# Mutations in a minibinder against a bacterial cyclic nucleotide-binding domain-containing protein

The target is a cyclic nucleotide-binding domain-containing protein from bacteria.

Target sequence: MADKSELKKLILFSDLNDAELAVIAEKIALEKYPKGKPIFKEGEPTKGIYLVRSGKVEISKVTADGWKQPLALLTENHIFGELSVIEGKKTHGADAIAIESSEVFRLKTEDFKALEKTDTNMMYKIMKTIARSASKNVHAMNEKLMKLLISY

Starting minibinder sequence: SRERRRKRNDREKYEFLKDLYFLFYFNGFDGMSQVVDADEEVETVDELLERVLRILSGHPRLQRAARRIYRRVKAAS

The two are predicted to dock like this:
Amino acid sequence: MADKSELKKLILFSDLNDAELAVIAEKIALEKYPKGKPIFKEGEPTKGIYLVRSGKVEISKVTADGWKQPLALLTENHIFGELSVIEGKKTHGADAIAIESSEVFRLKTEDFKALEKTDTNMMYKIMKTIARSASKNVHAMNEKLMKLLISY
Amino acid sequence: SRERRRKRNDREKYEFLKDLYFLFYFNGFDGMSQVVDADEEVETVDELLERVLRILSGHPRLQRAARRIYRRVKAAS
């Protein structure tokens, strides 16, 4: 069972009240991954939504050439695994690997789905935060592309 | 009742925002922070749609998709 005061500090739960935090604290799990250990791999059953508590998690896909293509490097407060859970896909769409000793919070897929039915206001608050995080990633990618285009 | 209406409003907003997330994400549109970080809170999915259509000004294909999402959410209510 996670500490509510720590959960409140995580951006994903920062808008939740004490009662809502208690619901999350009962369901969320802390998992530890040593350097090099996969958290999940592309094609594996969707396990849940994750938050990085500490360490570094690399998101990657294997390209058609067989090379591993890094897509993102995630640190404290970053969210991952959410796309497949929210979309309702049965499997994860990329690899997530601890590239140093890491701790992550995990909200299981079934717990997420249950909360959608019982705690809609809380889930709306959570979804706004997930959506905000995704918007920042798209914005950063667009800025990188503009810099590359201009430098030519 | 007020509580039943509030719960319906929250459910409609949640379902709309969930599908809108994928619309913006898969089309590479980075305007979601304008939707979710606006100073004024929206109470209904009707108000949320109006905000989204303003943000999607100049993107008629995405506006049509957002309206389709809204209609599906209202039909399921």

Every structure and outcome here reflects a computational model's view of the interface, not a laboratory measurement.

## 1. M32→W

In silico, M32→W should not appreciably alter affinity relative to the starting design, which is the initial baseline. Methionine, in binder helix 2, rests against target A131. Tryptophan keeps that contact and extends to target S135, while binder R11 gains a hydrogen bond to target T120. The site appears to have room for a larger side chain without rewarding it, and M32 is retained.

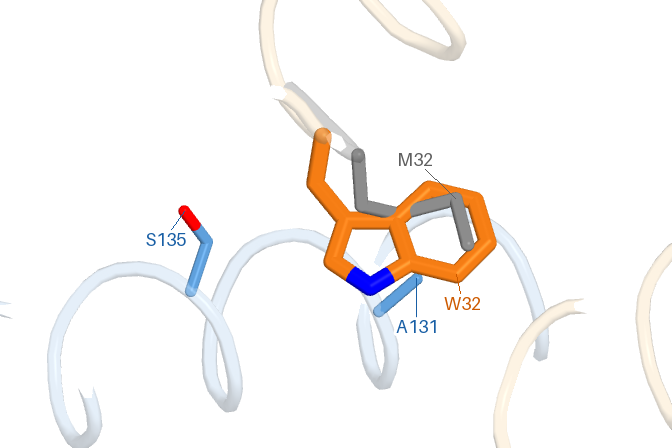
M32→W beside target A131 and S135, with the old side chain in gray, the new one in orange and target residues in blue. These views use one predicted model apiece and draw its polar contacts as dashes; a bond that most other predictions lack is treated as absent in the text.

## 2. L17→G

L17→G, compared with the baseline, is predicted to reduce affinity sharply. Leucine in binder helix 1 lies against target Y124, M127 and K128, whereas the mutant cannot be placed reliably on the target. Glycine removes the nonpolar side chain and tends to destabilize helices, and either effect could contribute.

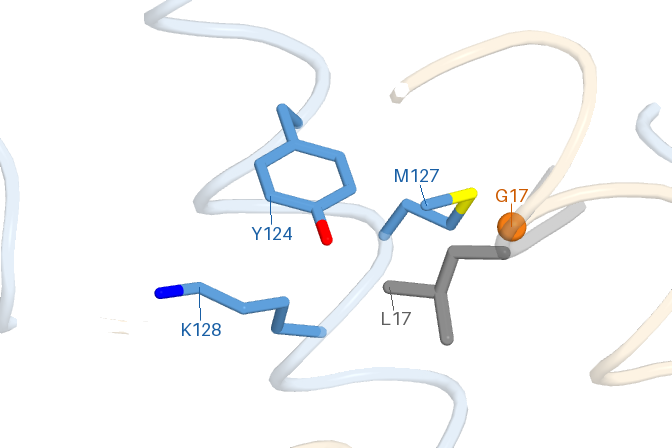
L17→G with target Y124, M127 and K128.

## 3. Y14→Q and K18→F

The predicted affinity of the Y14→Q, K18→F mutant falls steeply. In binder helix 1, Y14 hydrogen-bonds to target E116 and touches target M123, Y124 and M127. Binder K18 forms a salt bridge with the same glutamate and lies along target I86 and M127. No dependable binding mode emerges for the mutant, and the loss cannot be apportioned between the mutations.

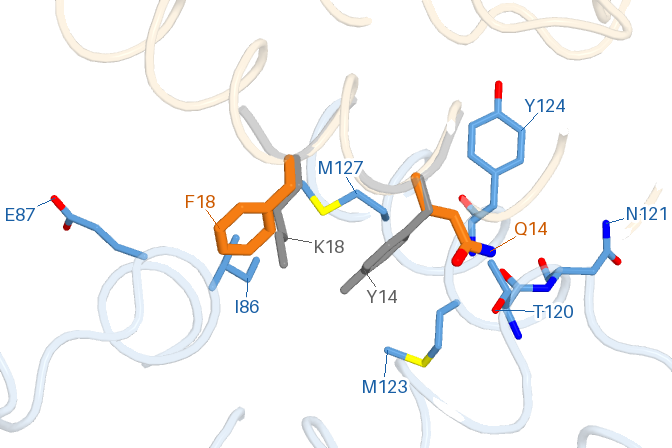
Y14→Q and K18→F laid onto the baseline pose, near target I86, M123, Y124 and M127.

## 4. Y14→S

With Y14→S, interaction with the target is expected to be strongly disfavored. The modelled complex is too uncertain to assign contacts. Serine retains a hydroxyl, but is probably too short to reach target E116 or to cover target M123, Y124 and M127 as the tyrosine ring does.

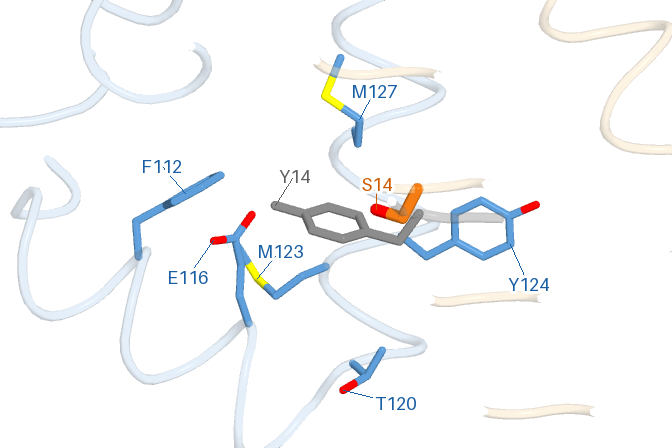
Y14→S with target E116, M123, Y124 and M127.

## 5. Y25→R and F26→Y

Introducing Y25→R and F26→Y into binder helix 1 greatly strengthens predicted binding. Arginine preserves the contact that Y25 makes with target L83. Binder F26 has no consistent partner, but Y26 rests against target E87 and hydrogen-bonds to it. The added hydroxyl suits a carboxylate, and arginine may complement the nearby negative charge, although neither mutation is tested alone. Both enter the baseline.

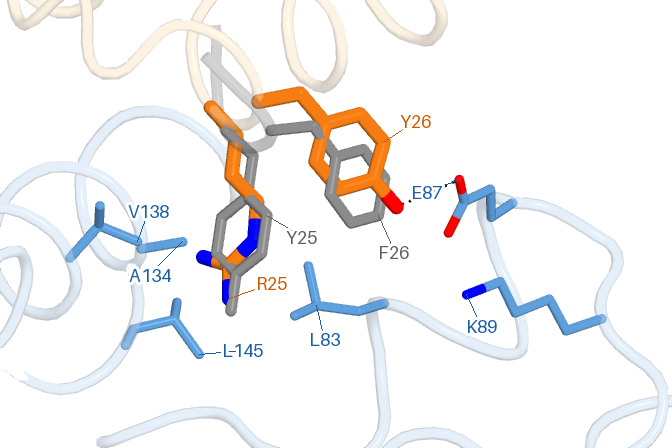
Y25→R and F26→Y with target L83, E87, K89 and A134.

## 6. L17→K and F22→K

In silico, L17→K with F22→K should lower affinity substantially. Binder L17 normally meets target Y124, M127 and K128, and binder F22, also in helix 1, covers target L83, I86 and E87. The mutant has no well-defined placement, plausibly because burying charged amines against these largely nonpolar patches is costly. The share of each lysine is unresolved.

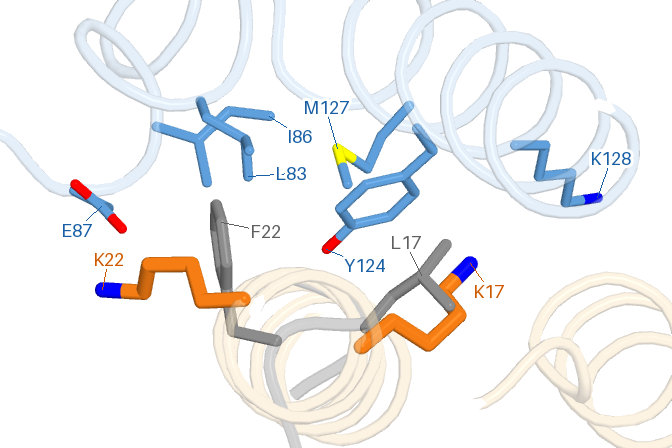
L17→K and F22→K with target L83, I86, E87, Y124, M127 and K128.

## 7. Y14→E

Relative to the baseline, Y14→E is predicted to reduce affinity markedly. Glutamate still touches target M123, Y124 and M127, but puts a negative charge beside target E116, where tyrosine supplies a hydrogen bond. The binder shifts, and its Y21 and Y26 lose packing against target A131 and E87, respectively. Charge repulsion probably compounds the loss of the ring.

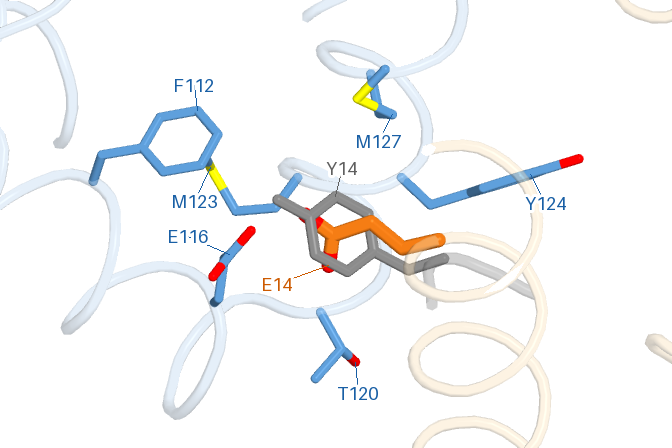
Y14→E with target E116, T120, M123, Y124 and M127.

## 8. L17→I and G28→A

The computed affinity of the L17→I, G28→A mutant decreases greatly. Isoleucine keeps leucine's partners and adds target A131, while binder loop position 28 has no lasting target contact before or after. However, the binder moves, and its E41 loses a salt bridge to target K128. A β-branched residue may fit the helix poorly, or the loop may need glycine's flexibility; this mutant cannot distinguish the two.

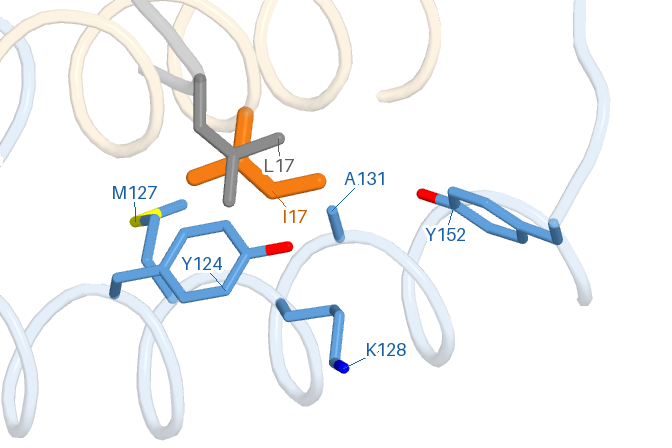
L17→I with target Y124, M127, K128 and A131.

## 9. V36→F

With V36→F, the modelled interaction is heavily disfavored. Both side chains, in binder helix 2, lie against target K128 and R132. Binder Y21 gains contact with target I130, but binder D37 loses its packing and salt bridge with target R132. The bulky ring may disturb this neighboring charge pair, which the compact valine accommodates.

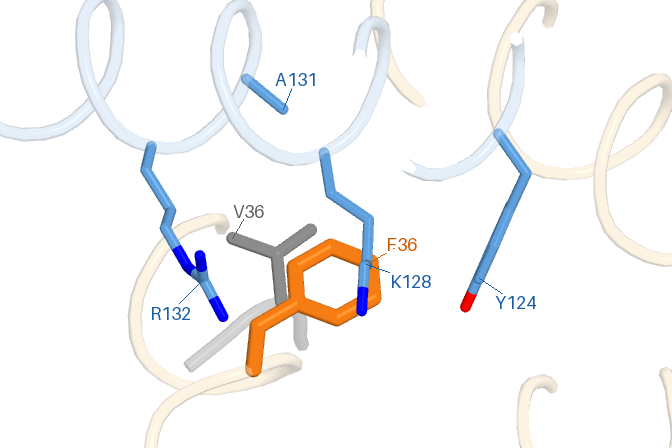
V36→F with target Y124, K128, A131 and R132.

## 10. F22→V and S77→N

Placing F22→V and S77→N in the binder leaves predicted binding about as it is. Valine keeps target E87 but gives up target L83 and I86. Meanwhile, binder Y21 gains contact with target I86 and a hydrogen bond to target E82, which may compensate. The binder's terminal position 77 has no regular partner in either form. Neither mutation is carried forward.

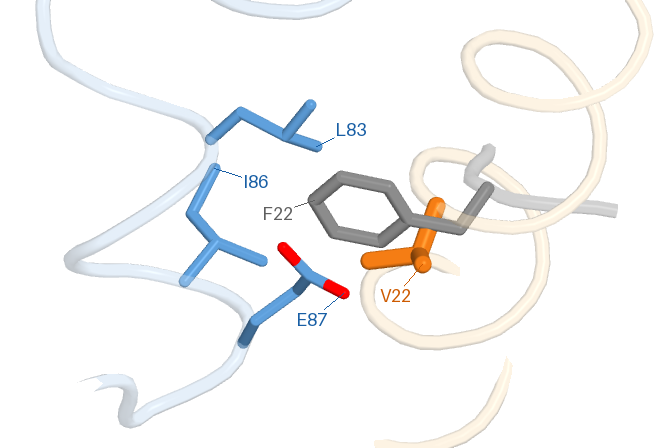
F22→V with target L83, I86 and E87.

## 11. K18→I and R25→I

In silico, K18→I with R25→I should lower affinity considerably. Binder I18 still touches target I86 and M127 but cannot form the salt bridge to target E116, and binder position 25 trades target L83 for A134. New contacts from binder Y21 and D30 do not offset the change. Removing positive charge near acidic target residues is a likely cause, though the two mutations are not separated.

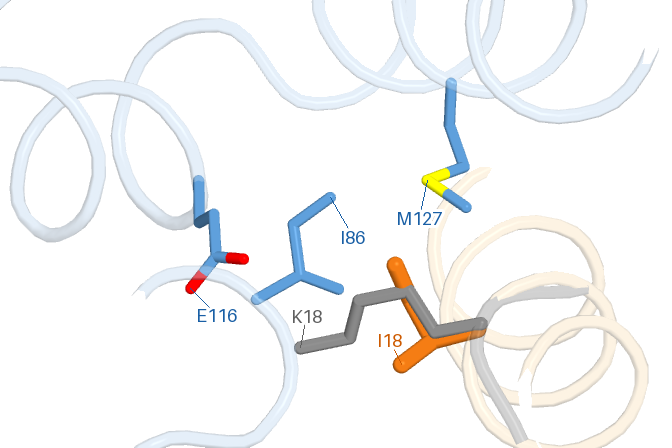
K18→I with target I86, E116 and M127.

## 12. D10→R and E41→M

D10→R with E41→M is predicted to bring affinity far below that of the baseline. In binder helix 1, R10 hydrogen-bonds to target N121 and exchanges contact with target T120 for Y124. In helix 2, M41 forfeits the salt bridge to target K128. Binder F22 also loses target L83 and I86, although binder K13 and Y21 gain hydrogen bonds. The missing charge pair, the altered packing or both may be responsible.

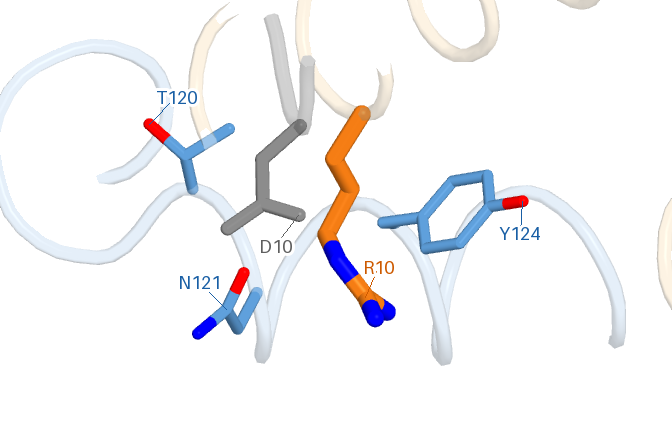
D10→R with target T120, N121 and Y124.

## 13. D10→T

The predicted affinity of the D10→T mutant increases. Threonine touches target T120 and N121 just as aspartate does, so the local contacts do not explain the gain. Farther away, binder E41 now lies against target Y124 and hydrogen-bonds to it, suggesting that a small neutral residue lets the interface settle differently. D10→T joins the baseline.

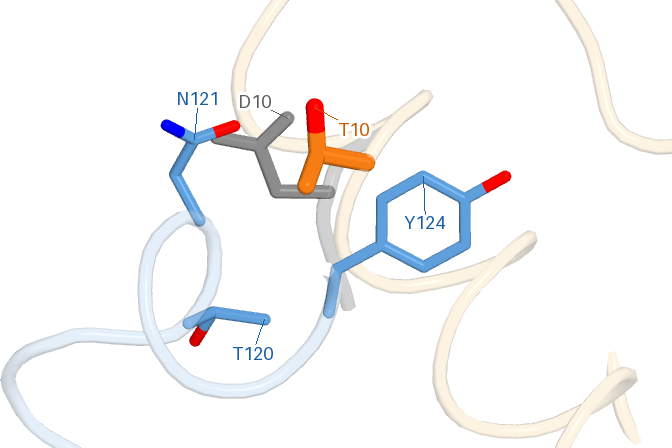
D10→T with target T120, N121 and Y124.

## 14. Y14→N and G28→K

With Y14→N and G28→K, interaction is expected to be strongly disfavored. No reliable arrangement of the complex is found. Asparagine is probably too small to span target E116, M123, Y124 and M127, consistent with the serine mutant. Lysine in place of the binder's loop glycine may carry a separate cost.

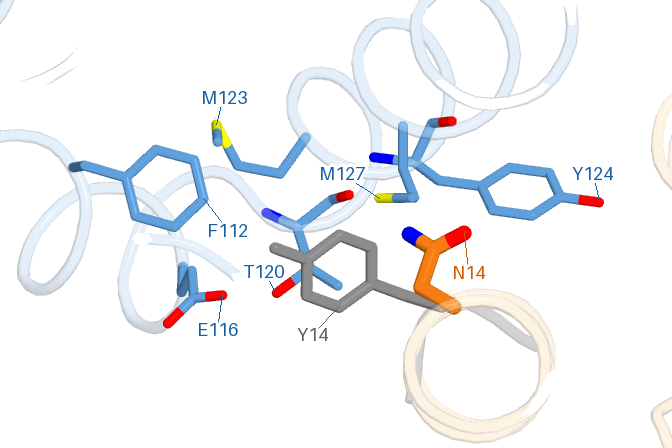
Y14→N laid onto the baseline pose, near target E116, M123, Y124 and M127.

## 15. R25→P and N27→Y

Introducing R25→P and N27→Y into binder helix 1 greatly weakens modelled binding. Proline loses arginine's contact with target L83, and Y27, like N27, finds no stable partner. Despite some new contacts elsewhere, binder T10, L17 and F22 disengage from target T120, M127 and L83, respectively. Such scattered losses would fit distortion of the helix by proline, but a role for Y27 is not excluded.

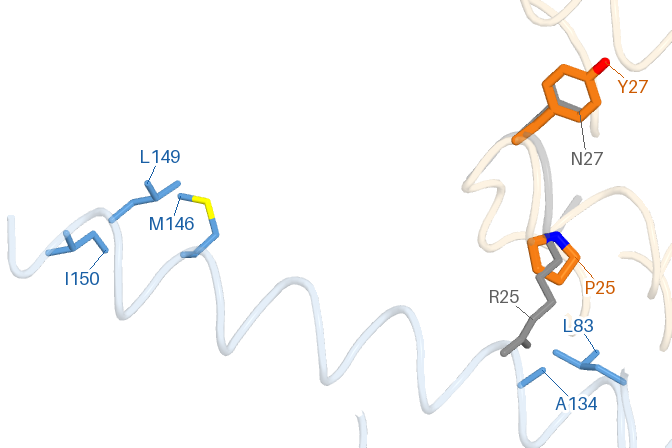
R25→P and N27→Y with target L83, A134, M146, L149 and I150.

## 16. L17→D

In silico, L17→D should lower affinity severely. The mutant's position on the target is uncertain. A short, charged side chain is presumably a poor substitute for leucine against the ring of target Y124, the nonpolar target M127 and the aliphatic stem of target K128, even with that lysine's positive charge nearby.

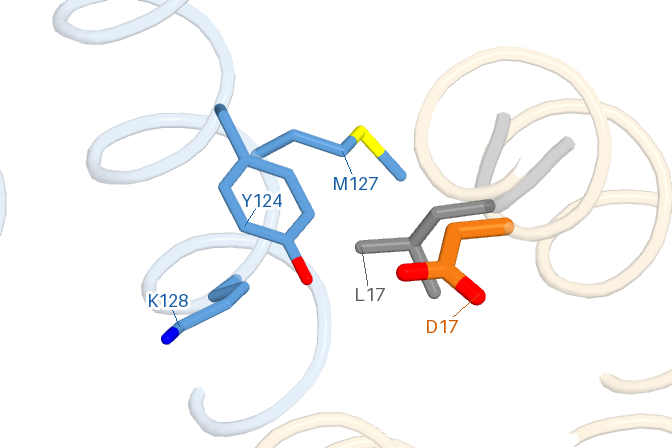
L17→D with target Y124, M127 and K128.

## 17. N27→G and E41→L

Compared with the baseline, N27→G with E41→L is predicted to reduce affinity sharply. Binder E41 forms a hydrogen bond with target Y124 and a salt bridge with target K128, neither of which a leucine side chain can supply. Binder N27 has no persistent target contact, but glycine could loosen helix 1. The mutant yields no trustworthy complex, and both explanations remain open.

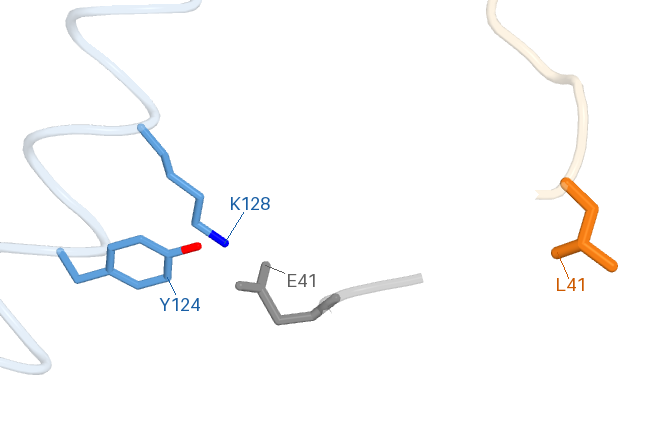
E41→L laid onto the baseline pose, near target Y124 and K128.

## 18. F22→V and D39→A

The computed affinity of the F22→V, D39→A mutant rises. Valine keeps target L83 and E87 but releases I86, and A39 in binder helix 2 only grazes target Y124, where D39 has no regular partner. Binder Y21 gains packing against target E82 and I86, and binder R25 forms a salt bridge with target E82. Conversely, binder T10 loses target T120 and N121, and binder L17 loses target Y124.

The smaller valine may make room for binder Y21. However, F22→V brings no net gain in mutant 10, with a different companion and baseline, so the credit belongs to the pair. Both mutations enter the baseline.

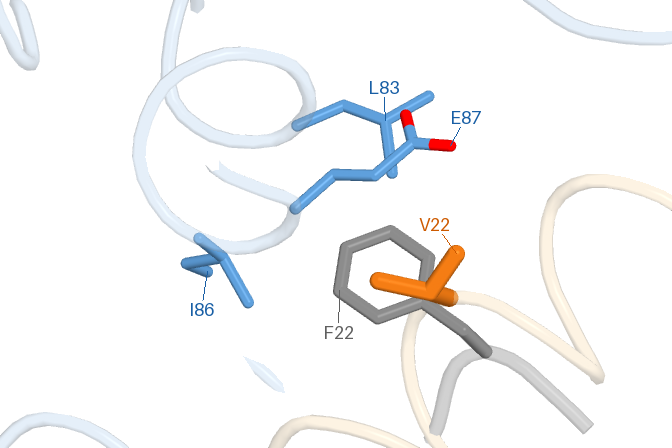
F22→V with target L83, I86 and E87.

## 19. Y14→I and S33→R

With Y14→I and S33→R, interaction is predicted to be heavily disfavored. Isoleucine touches target T120, M123 and Y124, but loses target M127 and the hydrogen bond to target E116. Binder E15 now lies near that like-charged glutamate, and binder L17 loses target M127 and K128. Position 33 in binder helix 2 only brushes the target in either form. Loss of tyrosine would fit the earlier mutants, though arginine may contribute.

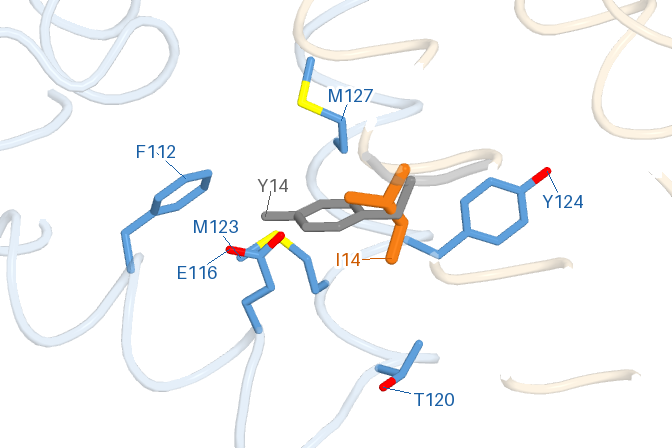
Y14→I with target E116, T120, M123, Y124 and M127.

## Final design and interface preferences

The best design overall is mutant 18, which carries D10→T, F22→V, Y25→R, F26→Y and D39→A. It ranks far above the starting design, and its interface is predicted with confidence.

Final sequence: SRERRRKRNTREKYEFLKDLYVLFRYNGFDGMSQVVDAAEEVETVDELLERVLRILSGHPRLQRAARRIYRRVKAAS

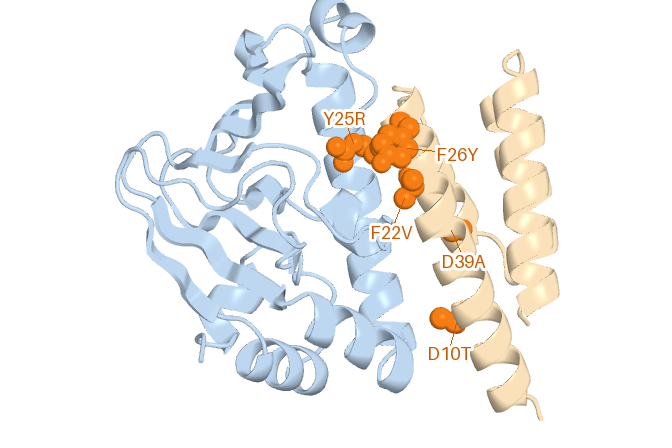
The final complex, with the target in pale blue, the binder in pale orange and side chains that differ from the start as orange spheres.

The predictions favor a binder whose first helix covers the nonpolar surface around target L83, I86 and M127 while pairing with the adjacent glutamates. The clearest preferences are tyrosine at binder position 14, combining ring packing with a hydrogen bond to target E116, and leucine at 17. Binder K18 also pairs with target E116, binder Y21 and R25 engage target E82, and binder Y26 hydrogen-bonds to target E87. Y21 packs broadly but is never mutated, so its importance is inferred from structure alone. Threonine is preferred to aspartate at binder position 10, and position 22 accepts phenylalanine or valine.

Beyond that helix, binder D30 hydrogen-bonds to target S135 and H139, and position 32 tolerates methionine or tryptophan. The predictions favor a compact valine at binder position 36, with acidic D37 and E40 nearby to meet the basic target pair K128 and R132. Binder E41 may also matter, although it is only replaced in double mutants and is not among the final contacts.

The predictions disfavor replacing binder Y14, putting glycine or a charge at 17, and placing a bulky ring at 36. On the less direct evidence of double mutants, they also argue against removing the positive charges at 18 and 25, replacing the loop glycine at 28, or introducing proline or glycine near the end of helix 1.